# Mutations at a minibinder interface with a Sphingomonadaceae nucleic acid-binding protein

A phenylalanine on a helix stands out among the many charged side chains at this site on the target, a nucleic acid-binding protein from Sphingomonadaceae. Each trial below introduces one or two mutations into a 90-residue helical minibinder and compares the variant with the baseline, the best design up to that point. All structures are computational predictions, and each outcome is calculated from the modelled interface rather than measured.

Target sequence: MKGNERFLLNTDVLFETRRASMHPNVARFLKETSADRLFLSPLSLGELRRQARDLREIEPETAARFENWLDEAKAYFEERFLAVDGDVAEAWSAVRTDGIRSVTASLIAATAASNNLILLTRNAKEATGMNVRTLNPWHTAYRTRPAPSTGDAS

Starting binder sequence: SGASIEELNEFIKEYNSIVAASDYISVDETVEMIKELMKKMKKLVKDSGSKKAYRIYKRIKKLLDNGEYNVDLLLDMVAILNRLLRKAIQ

Predicted structure:
């Protein structure tokens, strides 16, 4: 990979980092990429906080460990969070909504687009219609690819 | 409870197969396999008598129905469901 490329970790990549037995290709990517090139969206923390909240009354010890892990991740990335600002909203406005996509996932993709970052994601479809490049760190060869086009021609 | 540990063990095997396959198939295909597993597990969840298992089951179904999910989070919730069912049945 080029030494100056910067990456936004999608929620799935962030979630993988919680595992003691992280997928080896993901672990290798993160080992080979300096920390100052890795960024997060606060929306990814929000998604994971919602899952932790869902667990509180069901499995409180699991929820507590999950929340502690989230606090550690937040502290680790503190200055490398990218706000959802007006520029992100403008990038998001260009998304064509052919079929169902999470608003949260599309805003994360728009954050990567607005900041000229490559979106790290297991599922490039989360960035459909966005002018952004993606990279799946689960793959053996780390290739950046443009996000999928929508299914419709205008 | 009327729930069968043998039935649960079959669903755990199917879950493990989905996890193993998920490295080699599309996210969409993985999600379809999860949907099928949830359909099969409905009776076992009900027969278990576990309110906690039922709540997780309903949450997984709601996420699948709404299309607003991260597949790795869904797989983690299914693992939690299987653990809760094992506790309730044993």
């Amino acid at each position: 990979m080029k030494g100056n490329e910067r990456f936004l970790l999608n929620t799935d990549v962030l979630f993988e980092t919680r595992r003691a037995s992280m997928h080896p290709n993901v672990a290798r990517f993160l080992k080979e990429t300096s920390a100052d090139r890795l960024f997060l969206s606060p929306l990814s923390l929000g998604e994971l906080r919602r899952q932790a909240r869902d667990l509180r009354e069901i499995e409180p010890e699991t929820a507590a460990r999950f929340e502690n892990w989230l606090d550690e991740a937040k502290a680790y990335f503190e200055e490398r969070f990218l706000a959802v600002d007006g520029d992100v909203a403008e990038a998001w406005s260009a998304v064509r909504t052919d079929g169902i996509r999470s608003v949260t996932a599309s805003l994360i993709a728009a954050t990567a687009a607005s900041n000229n970052l490559i979106l790290l994601t297991r599922n490039a479809k989360e960035a459909t219609g966005m002018n952004v490049r993606t990279l799946n760190p689960w793959h053996t060869a780390y290739r950046t690819r443009p996000a999928p086009s929508t299914g419709d021609a205008s | 409870s009327g729930a069968s540990i043998e039935e649960l063990n079959e669903f755990i095997k199917e879950y493990n197969s989905i996890v193993a396959a998920s490295d080699y198939i599309s996210v969409d295909e993985t999600v379809e396999m999860i949907k099928e597993l949830m359909k099969k597990m409905k009776k076992l969840v009900k027969d278990s008598g576990s309110k906690k298992a039922y709540r997780i089951y309903k949450r997984i179904k709601k996420l699948l129905d709404n299309g607003e999910y991260n597949v790795d989070l869904l797989l983690d919730m299914v693992a939690i469901l299987n653990r809760l069912l094992r506790k309730a049945i044993q």

In the starting model, binder helix 4 lies across target F15, Q51 and L55, while helix 3 meets target D54, E57 and I58. Binder helices 1 and 2 reach target R122, N123 and K125.

## Helix 3 and the flanking contacts

Trial 1 combines V27D and R59I. Binder V27 rests against target N123, and binder R59 forms a salt bridge with target D54 while lying near the like-charged target R50. The pair is predicted to be neutral, and the starting design remains the baseline. Binder D27 makes a backbone hydrogen bond with target E126 but brings two negative charges together, and I59 only grazes target D54 and I58. The mutations may each matter little, or their effects may cancel.

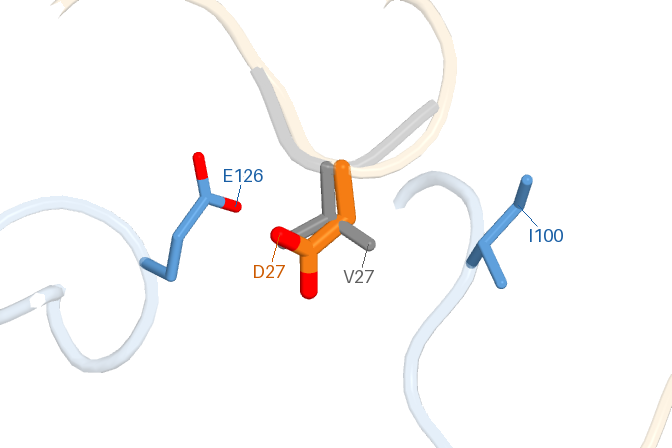
V27D near target I100 and E126, with the old binder superimposed on the new pose, the old side chain in gray, the new one in orange and target residues in blue. Throughout, dashed lines are the polar contacts of just the one model drawn; a bond that most other predictions lack is treated as absent in the text.

Trial 2 introduces R59K and I80K. Binder R59 pairs with target D54, and I80, on helix 4, sits against target L55. Predicted binding is greatly reduced, and neither mutation is kept. The variant cannot be placed reliably on the target, so its contacts are unknown. A charge facing the nonpolar target L55 is a plausible cost, but the two lysines cannot be judged separately.

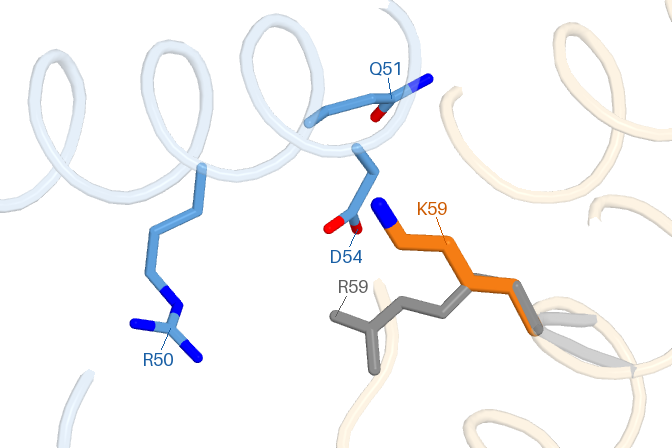
R59K near target R50, Q51 and D54, with the variant superimposed on the earlier design's pose.

Trial 3 pairs R59L with L84I, replacing the arginine that bridges to target D54 and a helix 4 leucine that touches target E59. The variant scores above the baseline and takes its place. Binder L59 lies against target D54 and I58, and I84 keeps the contact with target E59. The pose shifts, so that binder N70 reaches target F15 and I80 reaches target E59, while L73 leaves target L48. Leucine may suit the nonpolar surface of target I58 and relieve repulsion from target R50, although L84I could also contribute.

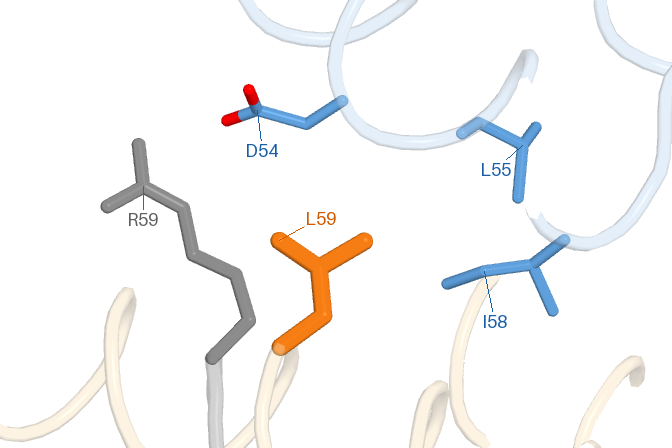
R59L beside target D54, L55 and I58.

## Helices 1 and 2

Trial 4 makes the single mutation D23V in helix 1, where the aspartate forms a salt bridge with target R122. The change is predicted to diminish binding and is not retained. V23 makes only marginal contact with target H23 and R122, and binder L59 loses its contact with target I58. This polar, basic patch probably prefers a side chain that can offer a negative charge or accept a hydrogen bond.

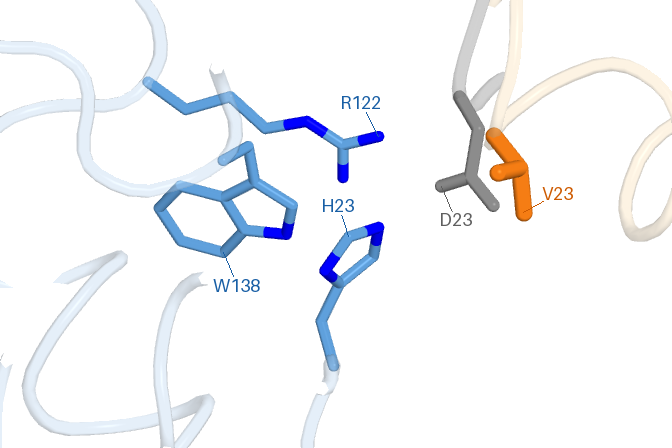
D23V beside target H23, R122 and W138.

Trial 5 combines V27D with I60V. Binder V27 contacts target N123, whereas I60, on helix 3, has no consistent partner on the target. The combination is computed to be unfavorable, leaving the baseline in place. D27 hydrogen bonds to target N123 but sits near the acidic target E126. In the shifted pose, binder D28 and M77 gain contacts with target R101 and Q51, respectively, but D28 loses its salt bridge to target K125 and N70 leaves target F15. Repulsion from E126 may offset the hydrogen bond in both V27D variants, though neither isolates that mutation.

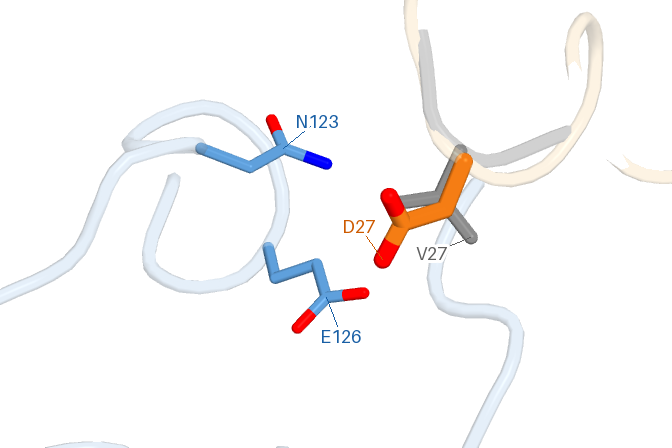
V27D near target N123 and E126, with the old binder superimposed on the new pose.

## Helix 3 and the loop that follows

Trial 6 introduces L59K and E68R. Binder L59 touches target D54 and I58, and the loop residue E68 rests on target S102, close to the like-charged target E47. The variant scores far below the baseline and is set aside. K59 restores a salt bridge to target D54 but lacks the I58 contact, R68 merely brushes target V103, and binder N70 loses target F15. Charge pairing with D54 apparently does not make up for the lost packing, although the cost cannot be assigned to either mutation alone.

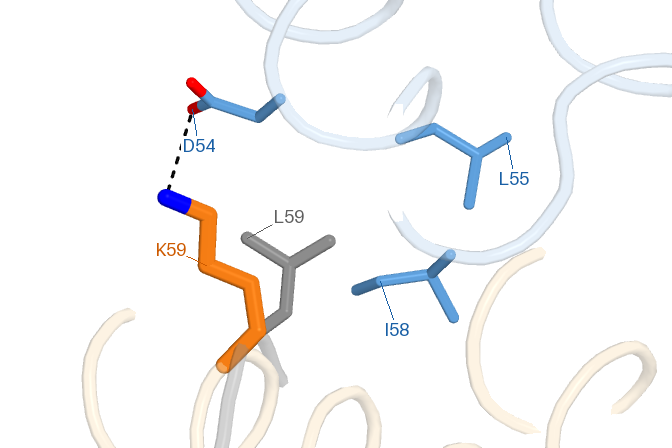
L59K beside target D54, L55 and I58.

Trial 7 pairs Y69T with L75F. Binder Y69, in the loop, only skims target R101 and E126, and L75, on helix 4, makes no persistent target contact. Together the mutations are predicted to boost binding, and both enter the baseline. T69 forms a hydrogen bond with target E126, while F75 still has no regular partner on the target. The shorter side chain may position its hydroxyl better for the glutamate, but an indirect effect of F75 on the binder's structure cannot be excluded.

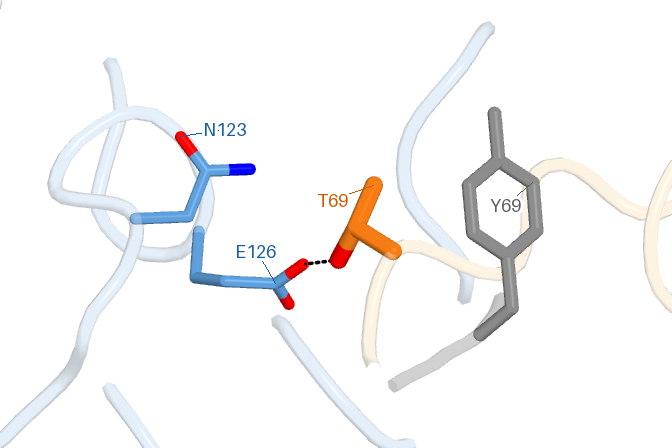
Y69T near target N123 and E126, with the old binder superimposed on the new pose.

## Helix 4 and the surface around target F15

Trial 8 combines L73V and D76Q. Binder L73 lies against target F15 and Q51, while D76 touches F15 and forms a salt bridge with target R18. The pair is predicted to be strongly deleterious and is not carried forward. V73 keeps the leucine's partners, Q76 makes a hydrogen bond to R18 but leaves F15, and binder E68 gains a hydrogen bond to target Q51. Losing both the charge pair and some nonpolar bulk beside the aromatic ring may account for the decline.

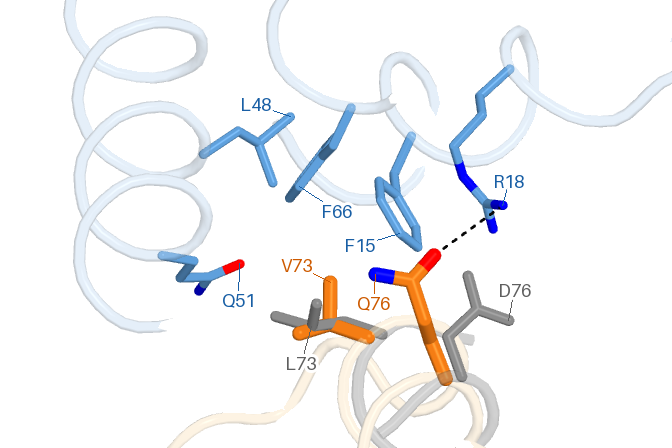
D76Q and L73V among target F15, R18, L48, Q51 and F66.

Trial 9 tests D72G. Binder D72 contacts target F15 and forms salt bridges with target R19 and R122, but it also lies near the acidic target E16. Predicted binding is improved, and the variant becomes the baseline. G72 has only faint contact with F15 and R19, and binder D23 gains a hydrogen bond to target H23. Relief of repulsion or crowding may outweigh the lost salt bridges, since a carboxylate at an interface also pays a price for shedding water.

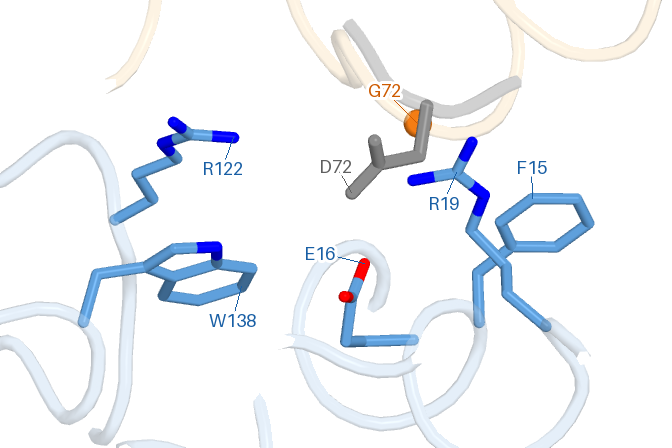
D72G among target F15, E16, R19, R122 and W138.

Trial 10 makes the same substitution one helical turn along, D76G. In this baseline, binder D76 lies against target F15 and R19 and forms salt bridges with target R18 and R19. The mutation is computed to be unfavorable, so the aspartate stays. G76 has no lasting target contact, and binder K52 and I80 both lose their packing against target E59. Unlike D72, this aspartate meets its arginine partners with no like charge evident nearby, which may explain why the two positions respond differently.

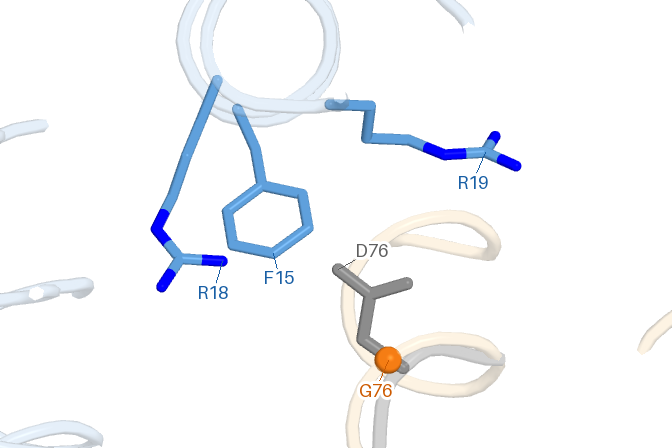
D76G beside target F15, R18 and R19.

Trial 11 introduces L73R where the binder leucine contacts target F15 and Q51. Predicted binding is reduced, and the baseline stands. R73 hydrogen bonds to Q51 but gives up F15. Binder T69 gains a hydrogen bond to target N123, whereas the salt bridges from binder K52 to target E59 and from binder D76 to target R19 disappear. The new polar contacts seem a poor exchange for nonpolar packing against the phenylalanine.

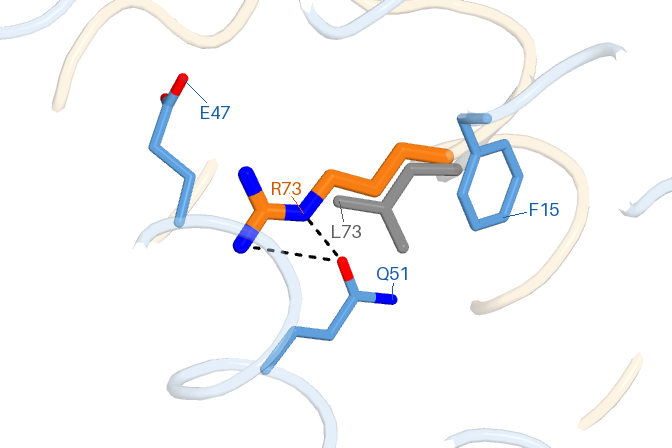
L73R beside target F15, E47 and Q51.

## The rim and the central helix

Trial 12 combines S22V and K40R. Binder S22 makes a backbone hydrogen bond with target R122, and K40, on helix 2, has no stable target contact. Predicted binding is essentially unchanged, and neither mutation is adopted. V22 only brushes R122, R40 remains without a partner, and binder K52 loses its packing against target E59. The hydrogen bond at position 22 therefore appears to contribute little.

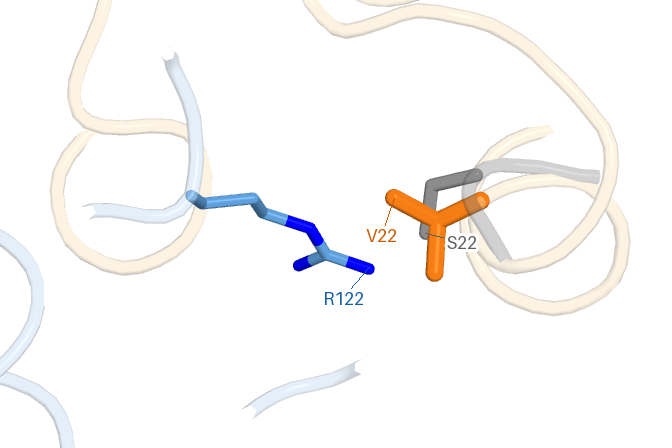
S22V beside target R122.

Trial 13 pairs L73I with I80V on helix 4. Binder L73 meets target F15 and Q51, and I80 meets target L55 and E59. The variant scores below the baseline and is dropped. I73 retains the leucine's partners and adds target L48, but V80 loses L55 and scarcely reaches E59. Binder K52 also ceases to rest against E59. Valine may be too short at position 80, although a cost from the branched shape of I73 remains possible.

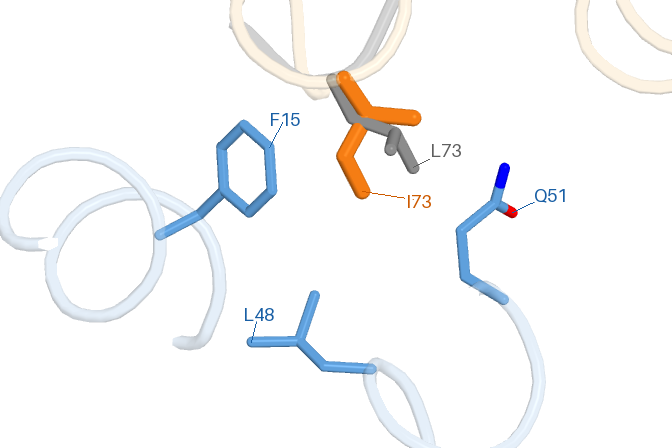
L73I beside target F15, L48 and Q51.

Trial 14 tests K52R on helix 3, where the lysine touches target I58 and E59 and forms a salt bridge with the latter. The mutation is predicted to be neutral, and the baseline keeps its lysine. R52 preserves the salt bridge without the packing, while binder R55 and M77 settle against target E57 and L55, respectively. Either basic side chain seems adequate here.

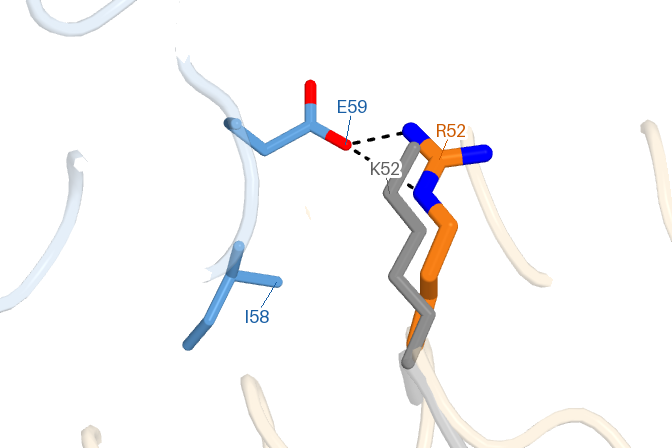
K52R beside target I58 and E59.

Trial 15 introduces N70Q in the binder loop, where the asparagine rests against target D12. The mutation is predicted to be deleterious and is not kept. Q70 touches target T11 as well as D12, and binder T69 gains a hydrogen bond to target N123. However, binder D23 loses its hydrogen bond to target H23, D76 its salt bridge to target R19, and K52 its packing against target E59. The extra methylene group may nudge the binder enough to disturb these distant contacts.

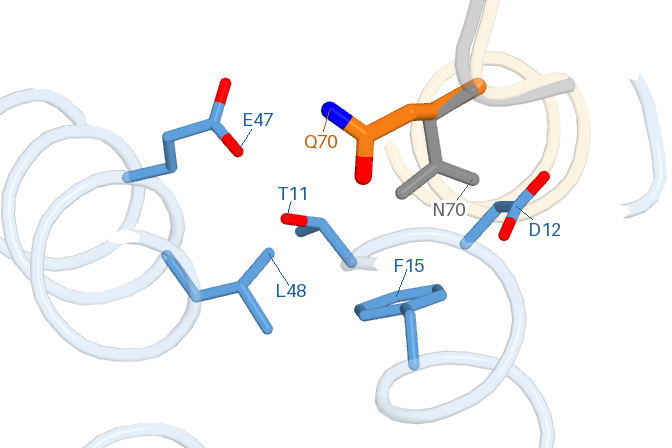
N70Q among target T11, D12, F15, E47 and L48.

## The whole interface

The best design overall is the trial 9 variant, which carries R59L, Y69T, D72G, L75F and L84I. It scores far above the starting design, and its interface is predicted with confidence.

Final binder sequence: SGASIEELNEFIKEYNSIVAASDYISVDETVEMIKELMKKMKKLVKDSGSKKAYRIYKLIKKLLDNGETNVGLLFDMVAILNRILRKAIQ

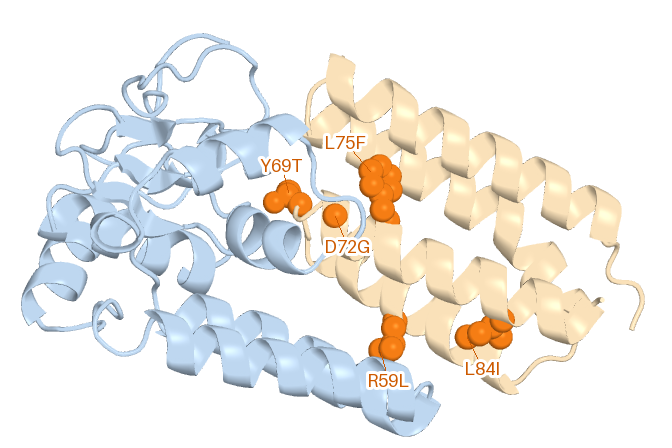
The final complex, with the target in pale blue, the binder in pale orange and the side chains that differ from the start as orange spheres.

The predictions favor an interface built on binder helix 4, with leucine at 73 against target F15 and Q51, aspartate at 76 paired with target R18 and R19, and glycine rather than aspartate at 72. They also favor aspartate at 23, near target H23 and R122, and the compact asparagine at 70, against target D12. Either lysine or arginine serves at 52, opposite target E59. With less certainty, because the evidence comes from paired mutations, they favor leucine at 59 against target I58, threonine at 69 bonded to target E126, and isoleucine at 80 reaching target L55.

The changes to avoid, according to these models, are removing the carboxylate at binder position 23 or 76, placing arginine at 73 and lengthening the side chain at 70. Lysine at 59 or 80, arginine at 68, valine at 73 or 80 and isoleucine at 73 appear only in unfavorable pairs, and aspartate at 27 shows no predicted benefit. Although this target offers many charged partners, the predictions favor salt bridges that leave nonpolar packing intact and keep clear of like charges.